User: Here is a nanobody and its target, an N-acetylmuramoyl-L-alanine amidase from Syntrophales.

Target: MFPSWQKCTVVFFWVLTLCFAGTAGYAQTARHVVVIDAAHGGDDAGVLGVDGAAEKDVTLAVALALQKELSTGGGLEVLLTRNTDRTLSLEERKKFIQKASPALVLSLHANAGFGKIATGFELYYPGFAKARAANKAAPAAGTPDNRHLNDTVKLARLVQKNLDSLFPRQGRGLREAGIPLAEGLAAPVLVMEMGFLTNADGKKKLTSGKTQAEIAAALAKSIRGFF

Starting binder: QVQLQESGGGLVQAGGSLRLSCAASGSISSIDVMGWYRQAPGKQREFVAISNDGGTLYAGSVKGRFTISRDNAKNTVYLQMNSLEPEDTAVYYCNVRKDFLSYWGQGTQVTVSA

How does it sit?

Reply: All structures and binding effects here are computed and would need experimental confirmation. Numbering is sequential along each chain, not by antibody convention.

In the binder's CDR3, Phe100 nestles among target Tyr124, Ala177, Ile179 and Val191, while Arg97 forms salt bridges with target Glu55 and Glu193. Val33 in CDR1 touches target Ala112, and Asn52 and Leu57 in CDR2 rest against target Phe114.

User: What does Ile50Arg in CDR2 do to binding strength?

Reply: Predicted strength falls sharply, so the starting design remains the current lead. Ile50 only grazes target Leu48, Ala112 and Phe114, and the mutant has no reliable pose. A long, charged side chain probably suits this nonpolar spot poorly.

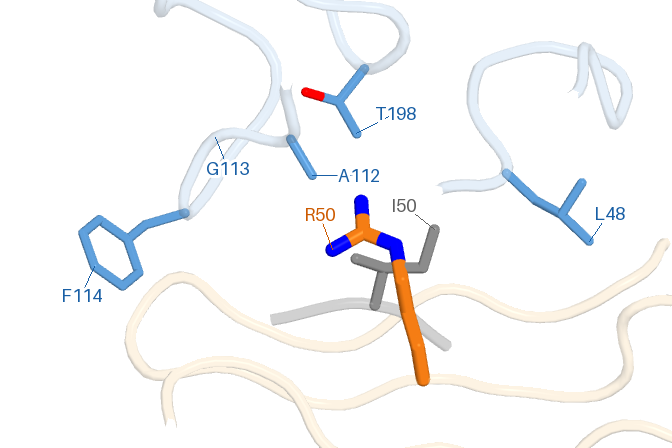
Ile50Arg near target Leu48, Ala112 and Phe114, with the old side chain gray, the new one orange and target residues blue. Throughout, dashed lines are the polar contacts of just the one model drawn; some don't hold up in repeat predictions, and the text doesn't count them.

User: Would Val33Gln with Asp99Glu tighten or loosen the grip?

Reply: Tighten it, in the prediction, making this mutant the current lead. Gln33 trades valine's contact with target Ala112 for hydrogen bonds to the backbone of target Gly46 and Leu48. In CDR3, Glu99 gives up aspartate's contact with target Pro180. The pose shifts, and binder Asn52 also bonds to the Leu48 backbone. The new bonds plausibly help, but neither mutation is tested alone.

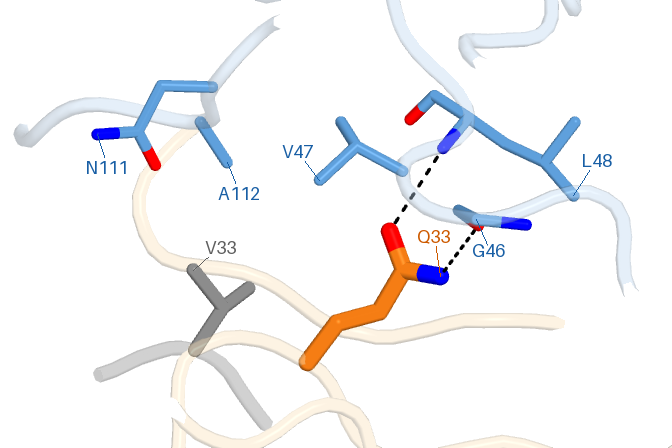
Val33Gln beside target Gly46, Val47, Leu48 and Ala112.

User: Does the CDR2 mutant Asp53Gly bind more tightly or more loosely than the current lead?

Reply: Much more tightly, as modelled, so it takes over. Asp53 lies against target Gly113 and Phe114, with a backbone hydrogen bond to Gly115. Gly53 bonds to the Gly113 backbone instead, while binder Asp32 settles against target Ala112 and Phe114. Shedding the side chain may let the loops fit closer.

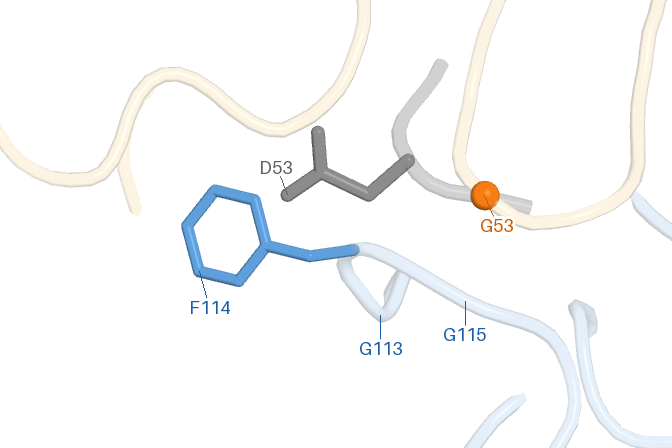
Asp53Gly beside target Gly113, Phe114 and Gly115.

User: Following Ile50Met, Asn52Val and Glu99Ile, how does the binder compare?

Reply: It is predicted to bind far worse, and the mutations are dropped. Met50 keeps isoleucine's contact with target Leu48, and Ile99 leans on target Tyr124. Valine's side chain cannot make Asn52's hydrogen bond to the Leu48 backbone, and binder Gln33 and Gly53 lose their bonds to target Gly46 and Gly113. That thinner network may explain the loss.

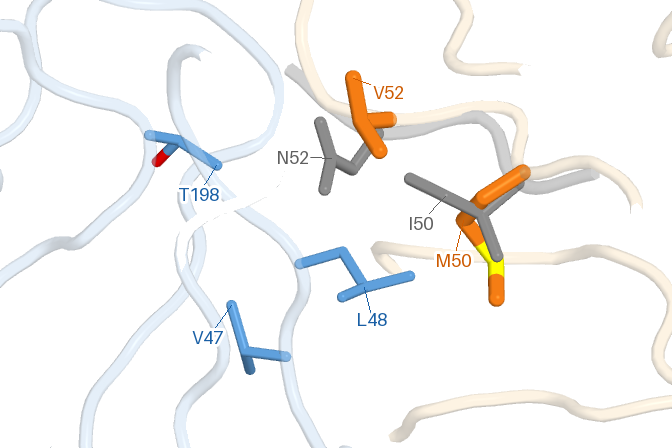
Asn52Val and Ile50Met near target Val47, Leu48 and Thr198.

User: How does Arg97Lys alter the interaction?

Reply: The computed interaction is essentially unaltered, so the current lead stays. Arg97 now pairs with target Glu193 and hydrogen-bonds to Ala110 and Asn111. Lys97 pairs with target Glu55 instead, lying along His40, Gly46 and Val47. Either positive side chain seems able to find an acidic partner.

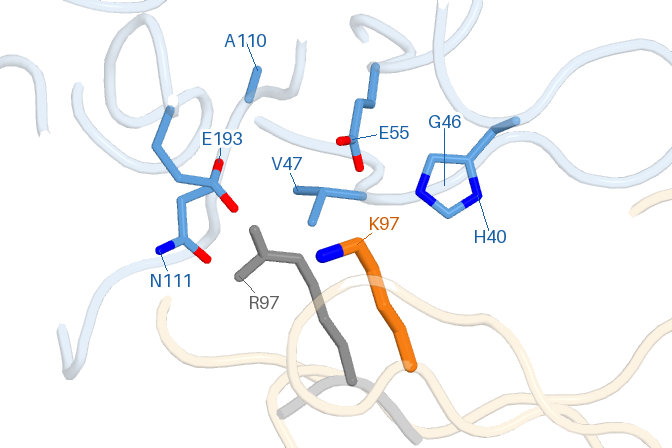
Arg97Lys among target His40, Glu55, Asn111 and Glu193.

User: What is the impact of Ser30Val, Ile31Tyr and Ile50Lys?

Reply: Predicted binding strength drops steeply, and the mutant is set aside. Ser30 and Ile31 in CDR1 merely brush target Phe114, whereas Ile50 presses on target Leu48. No dependable pose emerges. Charge at position 50 is again a suspect, though the other mutations may contribute.

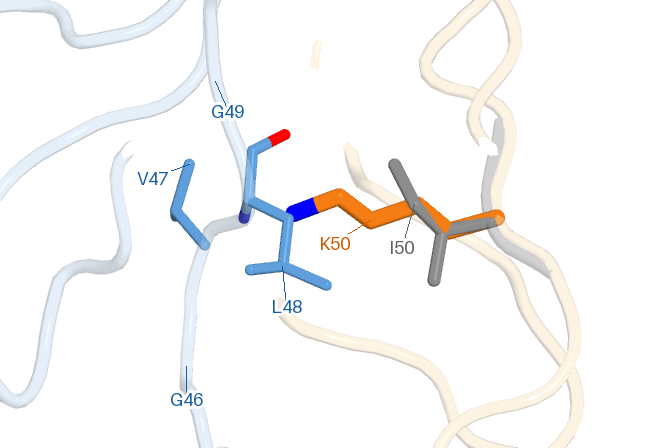
Ile50Lys near target Val47 and Leu48, with the mutant laid onto the earlier design's pose.

User: Would Phe100Leu with Ser102His tighten or loosen the grip?

Reply: Neither, the prediction suggests, so the current lead holds. Leu100 keeps target Tyr124 and touches Glu193, but loses the ring's contacts with His109, Ala177, Ile179 and Val191. Further along CDR3, His102 rests on target His40 and Gly46, where serine hardly engages. These effects may offset each other.

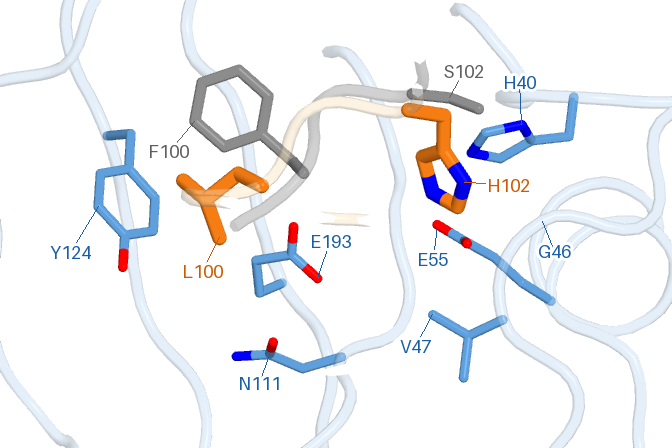
Phe100Leu and Ser102His with target His40, Gly46, Tyr124 and Glu193.

User: Does the Ile31Met, Asp32Ser and Arg97Lys mutant bind more tightly or more loosely?

Reply: More tightly, as computed, and it becomes the current lead. In CDR1, Ser32 keeps aspartate's contacts and adds a hydrogen bond to the backbone of target Ala112. Met31, like isoleucine, only skims target Phe114. Lys97 swaps target Glu193 for Glu55 and hydrogen-bonds to His40. Since Arg97Lys alone is neutral, Ser32 is a plausible contributor, but it is not isolated.

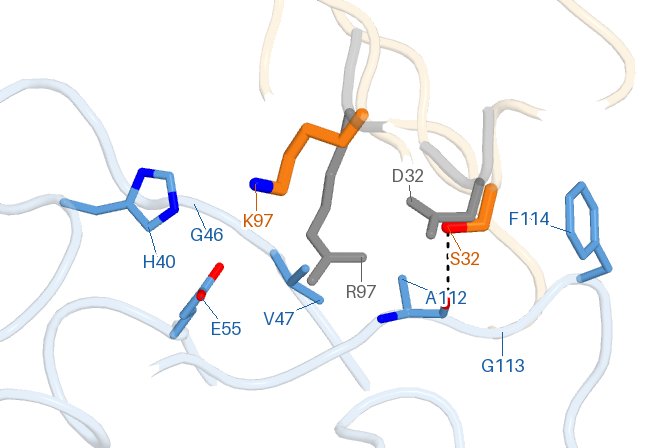
Arg97Lys and Asp32Ser with target His40, Glu55, Ala112 and Phe114.

User: How does the binder compare after Ser32Gln and Ile50Pro?

Reply: Its expected binding is far worse, so neither is kept. The longer Gln32 loses serine's hold on the target's Ala112 to Phe114 loop. Pro50 still touches target Leu48, but binder Asn52 loses its bond there, perhaps because proline distorts the backbone.

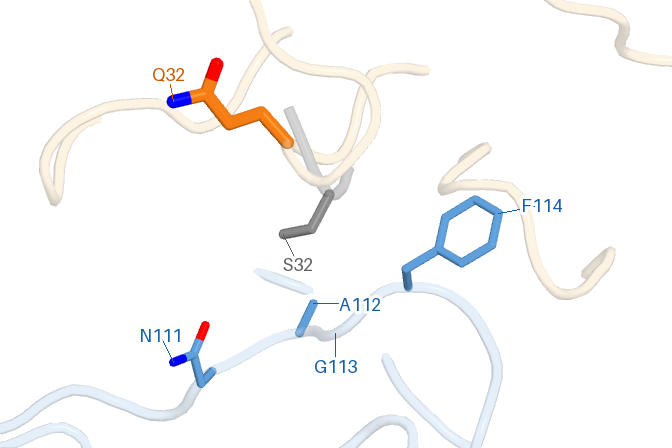
Ser32Gln beside target Ala112, Gly113 and Phe114.

User: What does Asn52His do to the interaction?

Reply: The modelled interaction is greatly diminished, and Asn52 stays. His52 retains the hydrogen bond to target Leu48 and reaches Phe114, yet binder Ser32 and Gly53 lose their bonds to the backbone of target Ala112 and Gly113. The bulkier ring may nudge that loop away from its partners.

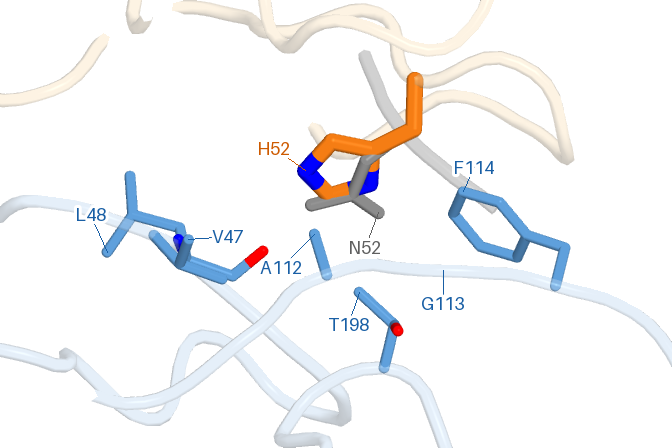
Asn52His among target Leu48, Phe114 and Thr198.

User: How do Ser29Tyr, Gly53Leu and Leu57Arg affect binding strength?

Reply: It decreases greatly in the prediction, leaving the current lead in place. Tyr29 in CDR1 finds no lasting partner. Arg57 keeps leucine's contact with target Leu48 and adds a bond to the Gly49 backbone. Leu53 rests on target Gly113 and Phe114 but lacks glycine's backbone hydrogen bond, a possible cause of the loss.

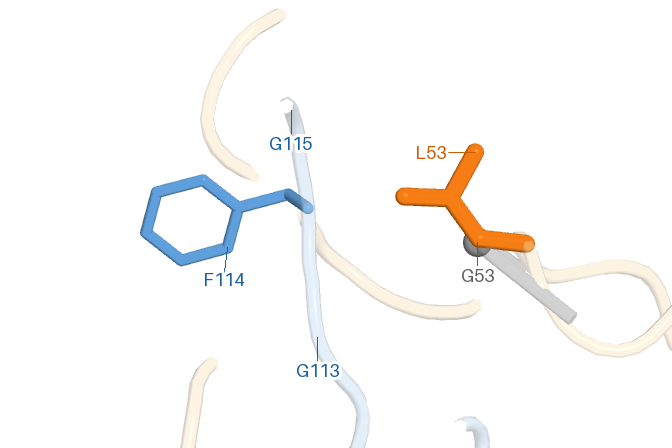
Gly53Leu beside target Gly113, Phe114 and Gly115.

User: Would Gly53Asn alone tighten or loosen the grip?

Reply: Loosen it, by prediction, so Gly53 stays. Asn53 hydrogen-bonds to the backbone of target Gly113 and touches Phe114, but the backbone-to-backbone link is gone. As with aspartate and leucine, a side chain here seems to hinder the closest fit.

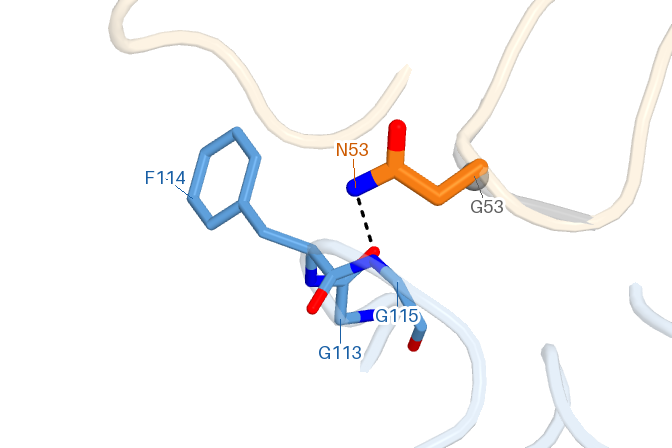
Gly53Asn beside target Gly113, Phe114 and Gly115.

User: Does Phe100Leu with Ser102Asn bind more tightly or more loosely?

Reply: Far more loosely, as modelled, and it is discarded. Leu100 loses target His109, Ala177 and Ile179. Asn102 hydrogen-bonds to target His40, while binder Lys97 loses both His40 and Glu55 and turns to Glu193. Because Leu100 is tolerated alongside His102 in an earlier design, competition for His40 may be part of the cost.

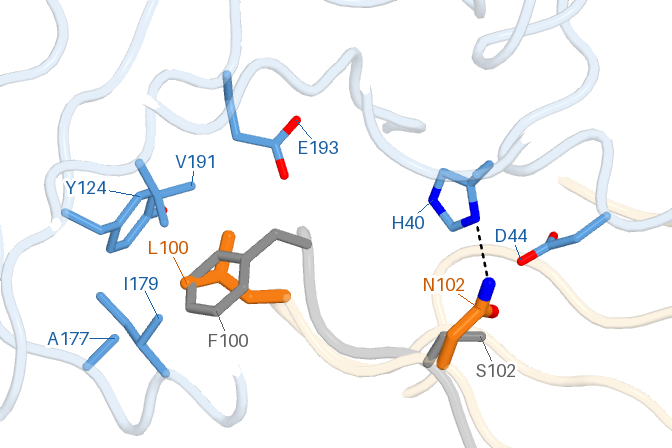
Phe100Leu and Ser102Asn with target His40, Tyr124, Val191 and Glu193.

User: Following Ser30Asp, Ser32Arg and Phe100Ile, how does it compare?

Reply: It is computed to bind far worse, so the current lead stands. Asp30 makes no stable contact. Arg32 gains a salt bridge with target Glu122 but loses serine's bond to the Ala112 backbone. Ile100 no longer reaches target His109 or Ala177. Poorer fit at either site could outweigh the new charge pair.

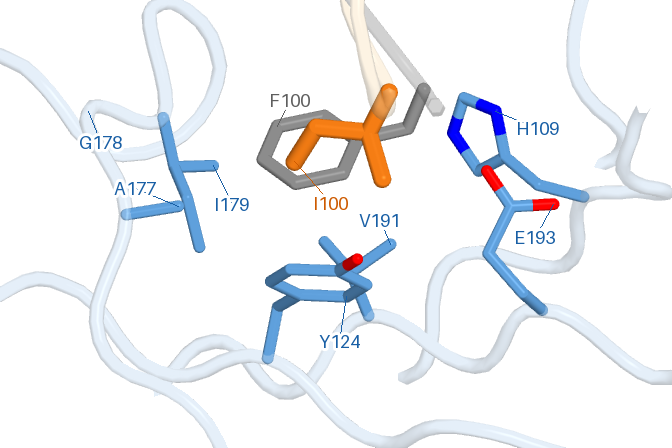
Phe100Ile among target His109, Tyr124, Ala177, Ile179 and Val191.

User: How do Ser29Trp and Gly54Lys change the interaction?

Reply: The predicted interaction is much diminished, and neither is carried forward. Ser29 only grazes target Phe114, and Gly54 in CDR2 just brushes target Lys116 and Thr198. Neither replacement finds a steady partner, the pose shifts, and binder Ser32 loses its hold on target Ala112 and Phe114. Bulk, or repulsion from Lys116, may be responsible.

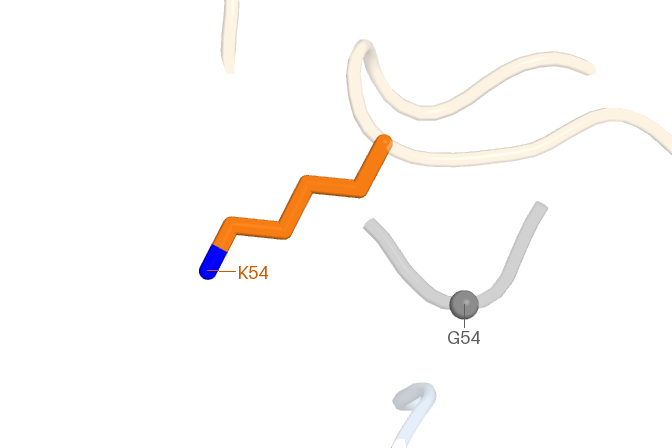
Gly54Lys, with the old binder laid onto the new pose and no target residue close enough to draw.

User: Which design is best overall?

Reply: The one carrying Ile31Met, Asp32Ser, Val33Gln, Asp53Gly, Arg97Lys and Asp99Glu. It has a confidently modelled interface and is predicted to bind far better than the start.

Final binder: QVQLQESGGGLVQAGGSLRLSCAASGSISSMSQMGWYRQAPGKQREFVAISNGGGTLYAGSVKGRFTISRDNAKNTVYLQMNSLEPEDTAVYYCNVKKEFLSYWGQGTQVTVSA

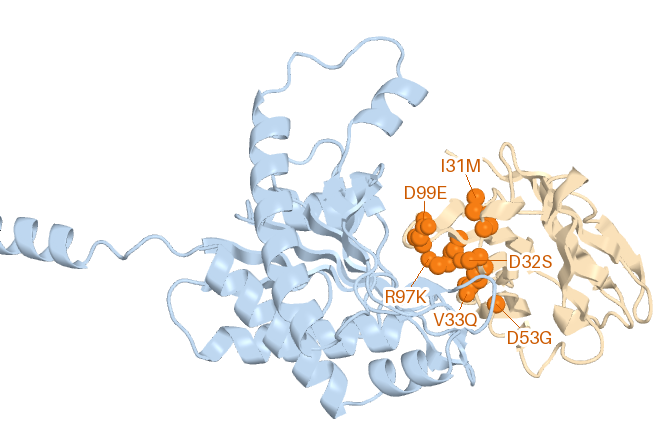
The final complex, with the target pale blue, the binder pale orange and side chains that differ from the start as orange spheres.

User: What does this target want from a binder?

Reply: The predictions favor hydrogen bonds to its exposed loop backbone. Binder Gln33 and Asn52 supply amide side chains for the target's Gly46 to Leu48 stretch, while small Ser32 and Gly53 fit against target Ala112 to Phe114.

They also favor nonpolar Ile50 against target Leu48, and a positive residue at binder position 97 near target Glu55 or Glu193. Phe100 best fills the pocket around target Tyr124, though leucine is tolerated in one combination.

They argue against positive charge at binder position 50, a bulky ring at 52 and side chains at 53. Long residues at 29, 32 and 54 also look unfavorable, but that evidence comes only from combined mutations.